Fitting a minibinder to a PIN domain protein

The target is a PIN domain protein from a bacterium of the PVC group, and the sequence used here may be just one domain of it.

Target sequence: MRPRRYYLDTSVLGGFYDAEFEVPTRTLFEEFRLAVSIGVISEVVLAELDRAPRRVRDLLRTEGPFSWEIVQETEESIELAEQYLSSGVVGPRFFDDCRHVAIATIEKVEVMLSWNLRHIVHYDKIRLFNAVNLIQGYGTLEIRTPAEVISYDE

The binder has 89 residues and three helices, and starts as: SERRRERRERQLEAMPENPEAGYDALRILQRFQARIERELAEDEASEPEGAEARAAKKRRKLESIGERIEEQKEVIAEYEAQQRRRGRR

The two are predicted to dock like this:
């Protein structure tokens, strides 16, 4: 059995220290520590972390080791992200959100995880992202919050 | 073509769990078609040089979009036929 690969946007890392989200977020990171699942971190996330508070920026180093992969932004993913904008899924100010969804789509992760309830994990946005994915010849992407995918007591 | 067949297969695989994405894809394609039709009409109403080249480019886009729209309608029709067979015993 292979562990599930979850794409994490930067909001998930921020949730580790956010009182509203920290319980499910830390539970998710324990799954990464135990290699029950794999966190997928993109270069876009790494660049966004440079502007984050220090403890969020240092999270992967100080709280690890975690099971994760580092993936690249590519010309292909940038083109898909531009299609999300030109199709009107989100406004131009939110291009960074499109970059995350595009990378996750192309990487074929099991689920993309985010705490961004306004522009990513929102019923209407998920539908429109996936409509554009189908138009461009990709599969659909599961987009959830960490709370929706973590394991509870069995 | 092979690419068209692959797109069709992906959509038919995905639509049972995410049917809204297939219908939204058709709506998005139709909005693009309408937008390009308006822009083509503006180019054709324009008299200066360059207008014919712009119009020709938009006509090729409309052909491509029209083909994609028909592909999408076929996928939706097949999905709906599959749902009737499953849900109607």
């Amino acid at each position: 059995m292979r562990p599930r690969r979850y794409y994490l946007d930067t909001s998930v890392l921020g949730g580790f220290y956010d009182a509203e989200f920290e319980v499910p977020t830390r539970t998710l990171f324990e799954e990464f520590r135990l290699a029950v699942s794999i966190g997928v971190i993109s270069e876009v996330v790494l660049a966004e972390l440079d502007r984050a508070p220090r403890r969020v920026r240092d999270l992967l180093r100080t709280e690890g080791p975690f099971s994760w992969e580092i993936v690249q932004e590519t010309e292909e993913s940038i083109e898909l992200a531009e299609q999300y904008l030109s199709s009107g899924v989100v406004g131009p100010r939110f291009f960074d959100d499109c970059r995350h969804v595009a990378i996750a789509t192309i990487e074929k992760v099991e689920v993309m995880l985010s705490w961004n309830l306004r522009h990513i994990v929102h019923y209407d946005k998920i539908r429109l992202f996936n409509a554009v994915n189908l138009i461009q010849g990709y599969g659909t992407l599961e987009i959830r919050t960490p709370a929706e995918v973590i394991s509870y007591d069995e | 073509s092979e690419r068209r067949r692959e797109r069709r297969e992906r959509q038919l695989e995905a639509m049972p769990e995410n049917p809204e994405a297939g219908y939204d894809a058709l709506r998005i394609l139709q909005r693009f078609q309408a937008r390009i039709e308006r822009e083509l009409a503006e180019d054709e109403a324009s008299e200066p040089e360059g207008a014919e080249a712009r119009a020709a480019k938009k006509r090729r886009k409309l052909e491509s979009i029209g083909e994609r729209i028909e592909e999408q309608k076929e996928v939706i029709a097949e999905y709906e036929a599959q749902q009737r067979r499953r849900g109607r015993r």

The site combines two stretches of the target, each running from helix into loop. One includes Ser86 and Ser87. The other holds charged Arg127 and nonpolar Leu128, Ala131, Leu134 and Ile135, then turns through Gly137, Tyr138 and Thr140.

All structures and binding effects here come from computation, and none has been measured. Each step applies one or more substitutions to the parent, meaning the best design so far.

We begin with R10M+N18Y. The binder's Arg10 hydrogen-bonds to the backbone of target Gly137 and rests against it and Tyr138, while binder Asn18 only grazes target Asn130 and Thr140. The variant's predicted affinity stays about level with the parent's, so the parent is kept. Met10 retains only the Tyr138 contact, Tyr18 settles against Asn130 and Thr140, and binder Glu20 loses a hydrogen bond to target Tyr123. Added packing may offset the lost bonds.

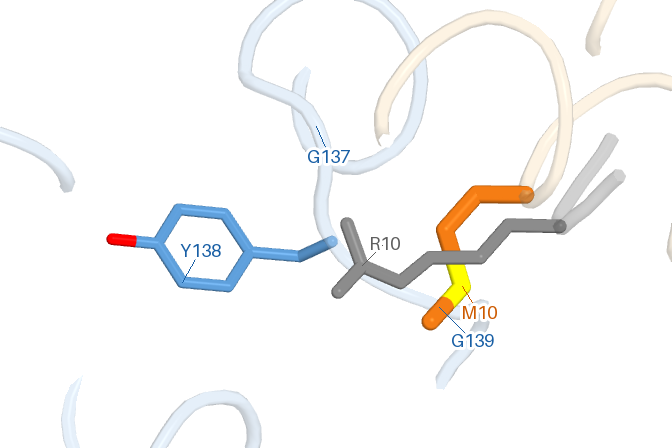
R10M near target Gly137, Tyr138 and Gly139, with the old side chain gray, the new one orange and target residues blue. Each close-up shows one of several predicted models, with close polar atoms joined by dashes; the text follows the consensus of the predictions, so the two can differ.

A25I changes an alanine in the binder's second helix that sits against target Ala131 and Ile135. Per the model, binding moves downward, and the substitution is dropped. The variant cannot be placed reliably on the target. A likely reason is that alanine's methyl group lets the helices approach closely, leaving little room for branched isoleucine.

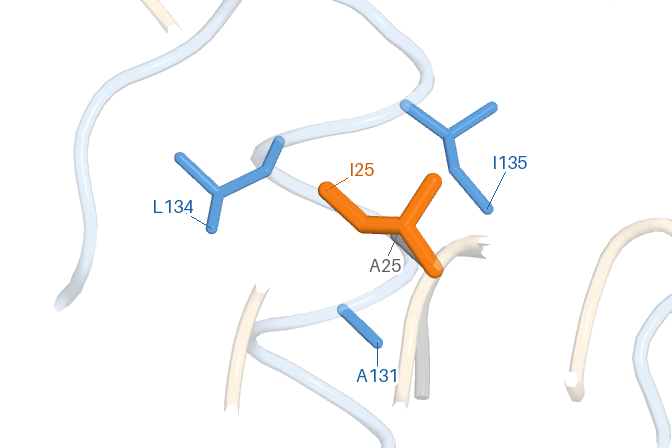
A25I beside target Ala131, Leu134 and Ile135.

In A21V+I28H, the outgoing alanine touches target Asn130 and the isoleucine touches target Ile135. Predicted affinity is improved, and this becomes the parent. Val21 meets Leu134 on the target, while His28 hydrogen-bonds to Ser87 and nestles against it, Leu128 and Val132. Binder Arg35 gains a bond to the target's Ser86 backbone and binder Arg7 reaches target Gln136, though binder Ala14 and Glu20 lose contacts. Histidine's polar ring plausibly suits a spot where a hydroxyl borders nonpolar side chains, but this step cannot separate the two substitutions.

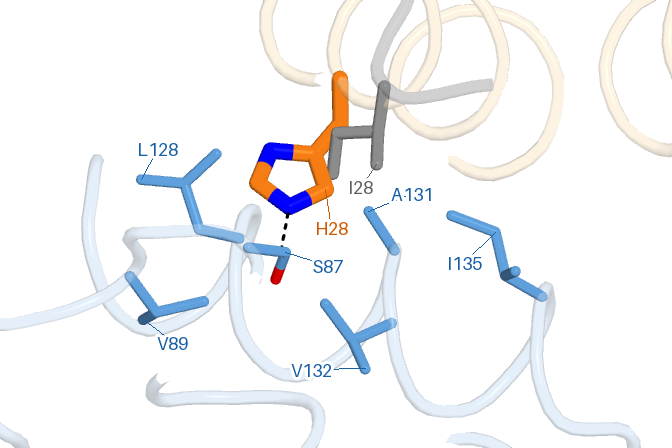
I28H among target Ser87, Val89, Leu128, Ala131, Val132 and Ile135.

Q11K replaces a glutamine in the binder's first helix that lies against target Leu134. The computed result is a large loss relative to the parent, which stays. No dependable bound structure emerges, so there are no contacts to explain the drop.

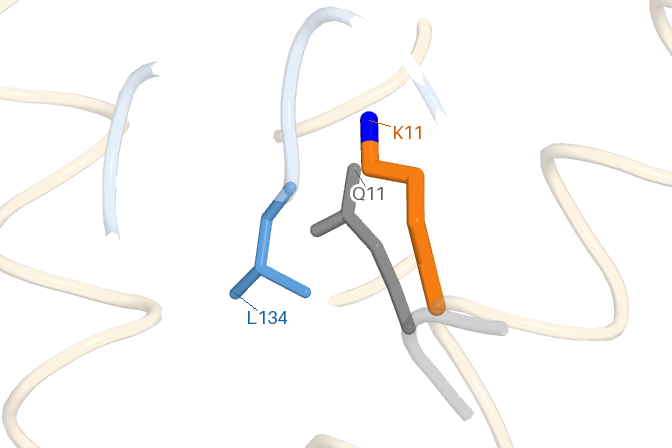
Q11K near target Leu134, with the variant laid onto the earlier design's pose.

R68E reverses the charge of an arginine in the binder's third helix that hydrogen-bonds to the backbone of target Ile135. In silico, it looks like a major downgrade and is discarded. Again the placement is uncertain. Glutamate cannot donate that hydrogen bond, which may matter in this parent, though the cause is unresolved.

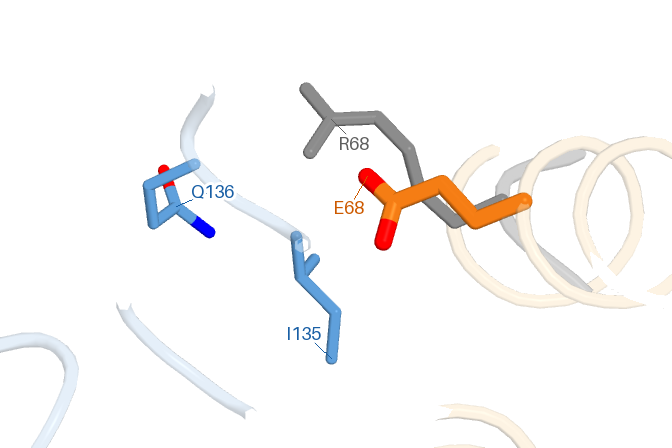
R68E near target Ile135 and Gln136.

F32W enlarges a ring in the binder's second helix that rests on target Ser86 and Ser87. The variant's predicted affinity rises above the parent's, and it is carried forward. Trp32 keeps both contacts and adds a hydrogen bond to the Ser86 backbone. Binder His28 and Arg35 each gain a bond to the Ser87 backbone, while His28 leaves target Val132. Tryptophan probably helps by pairing a broad face with an NH donor, which phenylalanine lacks.

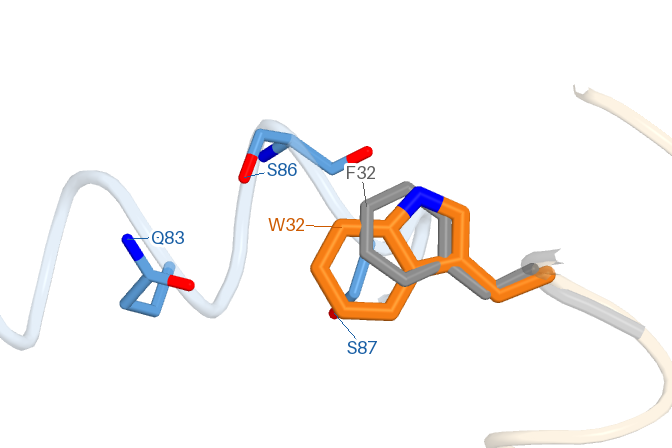
F32W beside target Gln83, Ser86 and Ser87.

V21A restores the binder's original alanine in place of a valine now touching target Leu134 and Thr140. Modelled binding moves neither up nor down to speak of, and the parent stands. Ala21 keeps only Leu134, and binder Arg10 slips off target Tyr138. Valine appears dispensable, which points to His28 as the likelier source of their earlier joint gain.

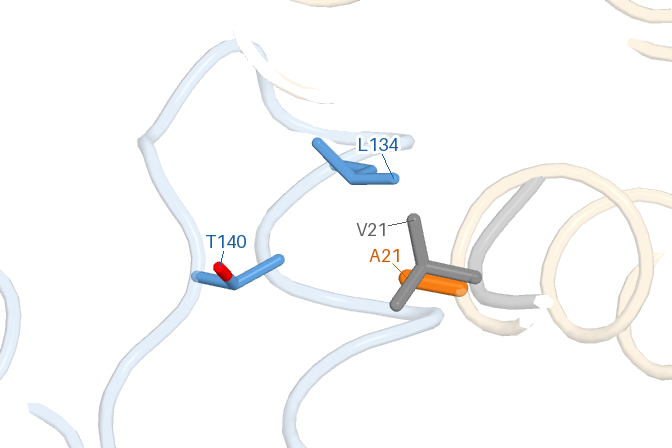
V21A near target Leu134 and Thr140.

Q82E+R88L alters the binder's third helix and tail, where neither residue has a lasting contact with the target. Predicted affinity is essentially unaltered, and the pair is left behind. The replacements also stay clear of the target, which probably explains the indifference.

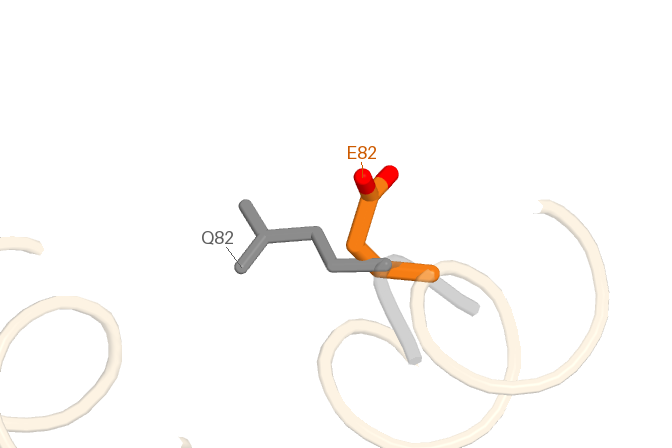
Q82E, with no target residue close enough to be drawn.

Next comes V21A+G66A+R68D. Binder Val21 touches target Leu134 and Thr140, Gly66 makes no regular contact, and Arg68 bonds to the target's Ile135 backbone. The computed result is a gain over the parent, and all three are adopted. Ala21 now only brushes the target, Ala66 stays off it, and Asp68 just skims Ile135. Binder Asn18 gains a hydrogen bond to target Thr140, while binder Arg10 leaves Tyr138.

Alanine favors a helix more than glycine does, so Ala66 may steady the binder, but its effect is not isolated. The Arg68 bond is evidently not essential here, and losing it cannot be a general explanation for the R68E result.

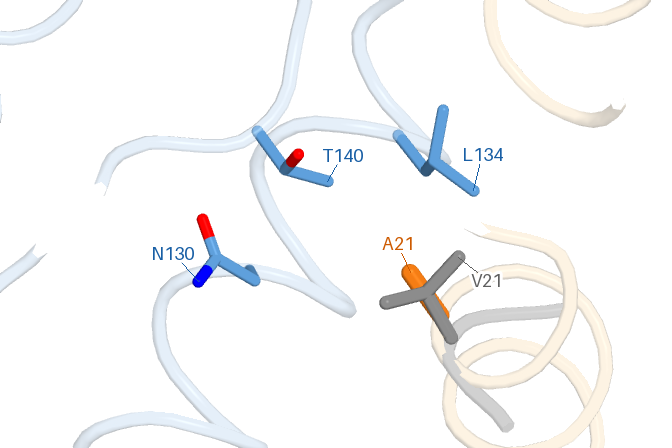
V21A near target Asn130, Leu134 and Thr140.

H28Y+W32Q replaces two binder rings. The histidine hydrogen-bonds to target Ser87 and touches Leu128, and the tryptophan covers both target serines while bonding to the Ser86 backbone. Checked in silico, this looks like a severe downgrade, so the parent stays. Tyr28 still bonds to Ser87 but trades Leu128 for Ile135, and Gln32 hardly reaches Ser87. Binder Arg7 and Asn18 also lose their holds on target Gln136 and Thr140. Removing tryptophan's broad face is a plausible cause, though the bulkier tyrosine may contribute.

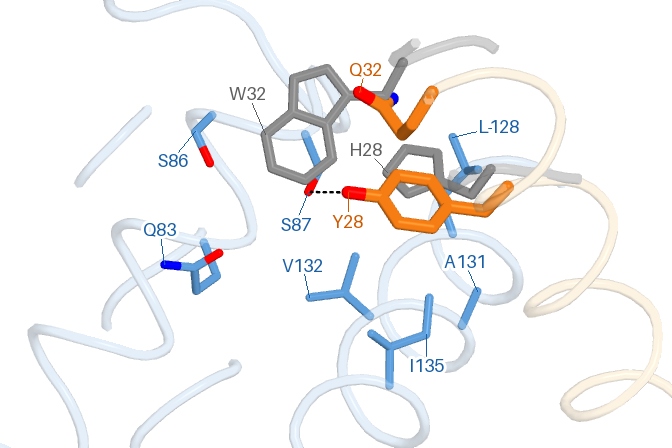
H28Y+W32Q near target Ser86, Ser87, Leu128 and Ile135.

Q11K+E47G revisits the binder glutamine lying against target Leu134 and also changes a loop glutamate with no lasting target contact. Predicted affinity climbs above the parent's, and both are kept. Lys11 rests on Leu134, Gly47 stays off the target, and binder Arg10 loses its packing against target Gly137. These contacts do not explain the gain. Since Q11K alone did so poorly in an earlier parent, its effect seems to depend on Gly47 or on the intervening substitutions.

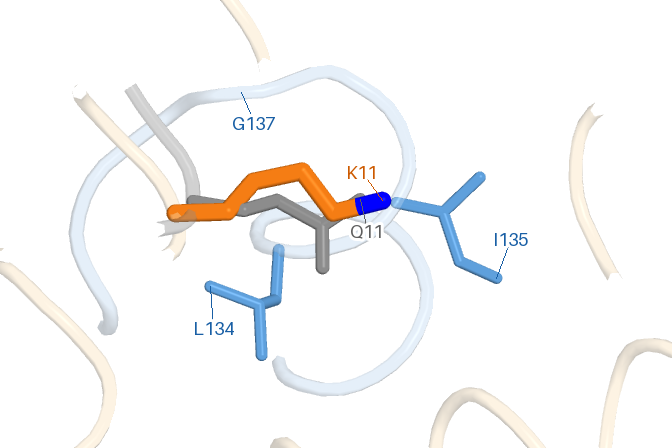
Q11K near target Leu134, Ile135 and Gly137.

R88L, now alone, changes the tail arginine that makes no steady contact with the target. Per the model, binding hardly moves, and the parent is retained. Leucine finds no partner either, consistent with a tail outside the interface.

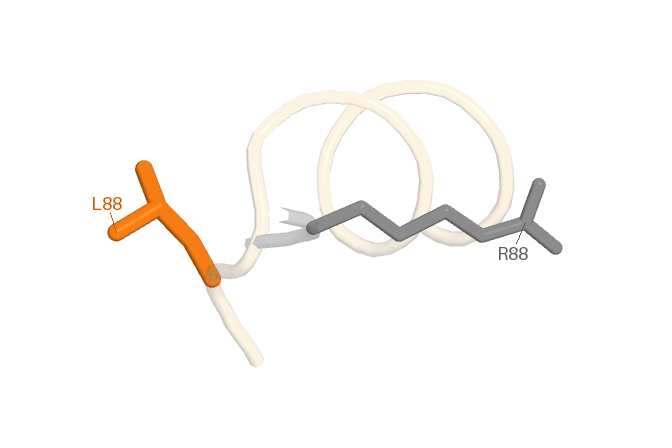
R88L, with the old binder laid onto the new pose and no target residue close enough to be drawn.

S64K+A77V swaps two residues of the binder's third helix, neither engaged with the target. Predicted affinity is about the same, and neither is adopted. The larger side chains also form no lasting contacts, so their bulk probably has nothing to act on.

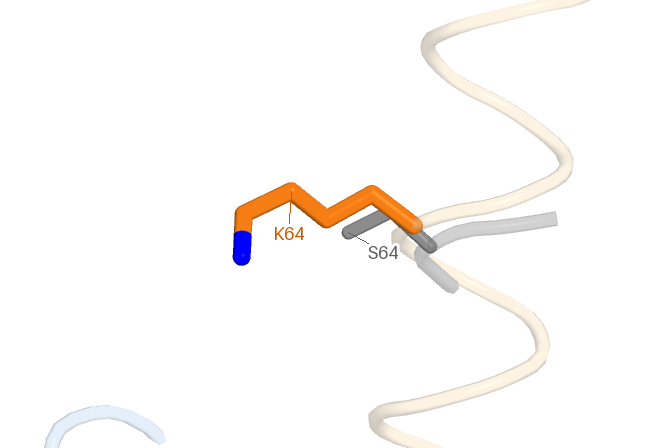
S64K, with no target residue near enough to show.

E2R+A34E changes the charge at one position in each of the binder's first two helices, both without regular target contact. The computed result is rough parity with the parent, which remains in place. Neither new charge finds a target partner, the likely reason so little changes.

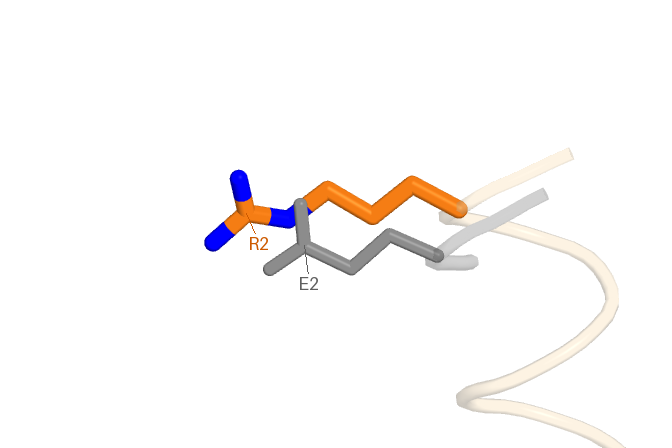
E2R, with no target residue close enough to appear.

P16E replaces a proline at the end of the binder's first helix that has no steady target contact. In silico, it looks like an upgrade and becomes the parent. Glu16 stays off the target too, but binder Ala14 now meets target Leu134, and binder Arg7 trades packing on Gly137 for a hydrogen bond to the Ile135 backbone. The effect is presumably indirect: removing proline's rigid ring may let the helix settle differently.

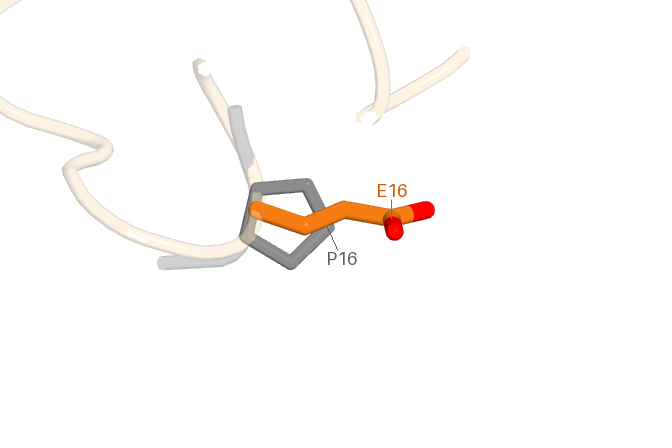
P16E, with no target residue within drawing range.

That design is the best overall, with a confidently modelled interface and predicted binding far better than the start's. It carries Q11K+P16E+I28H+F32W+E47G+G66A+R68D, with position 21 back at alanine.

Final sequence: SERRRERRERKLEAMEENPEAGYDALRHLQRWQARIERELAEDEASGPEGAEARAAKKRRKLESIAEDIEEQKEVIAEYEAQQRRRGRR

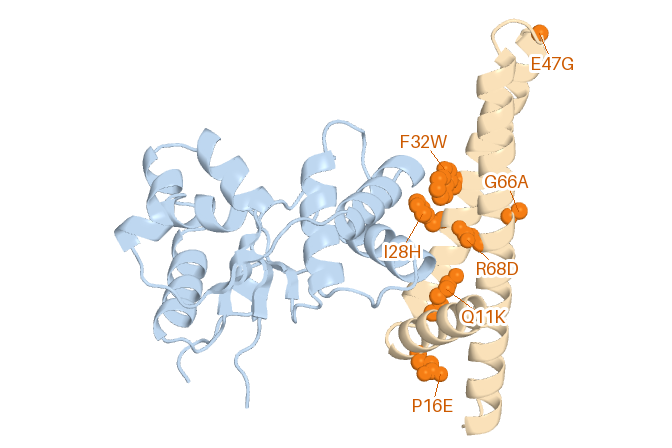
The final complex, with the target pale blue, the binder pale orange and side chains that differ from the start as orange spheres.

For this target, the predictions favor a helix that spans both stretches of the site. At the target's Ser86 and Ser87, they favor hydrogen-bond donors, especially rings that also pack: His28 and Trp32 on the binder, supported by Arg35. Against target Ala131 and Ile135, they favor a small residue at binder position 25, with nonpolar Leu29 alongside. The binder's acidic Glu20 and Asp24 pair with target Arg127, although binder Arg27 puts a like charge nearby.

At the other end, binder Arg7 and Arg10 bond to the backbone of target Ile135 and Gly137, Lys11 and Ala14 cover target Leu134, and Asn18 bonds to target Thr140. Apart from the untested Arg7 and Ala14, these positions show some tolerance for other side chains.

The predictions argue against bulk at binder position 25 and against trading the two rings for tyrosine and glutamine. They also caution against moving a lysine at 11 or an acid at 68 into another design unchecked. Most substitutions away from the interface leave modelled binding unchanged, but those that alter backbone flexibility, such as removing Pro16, are worth exploring.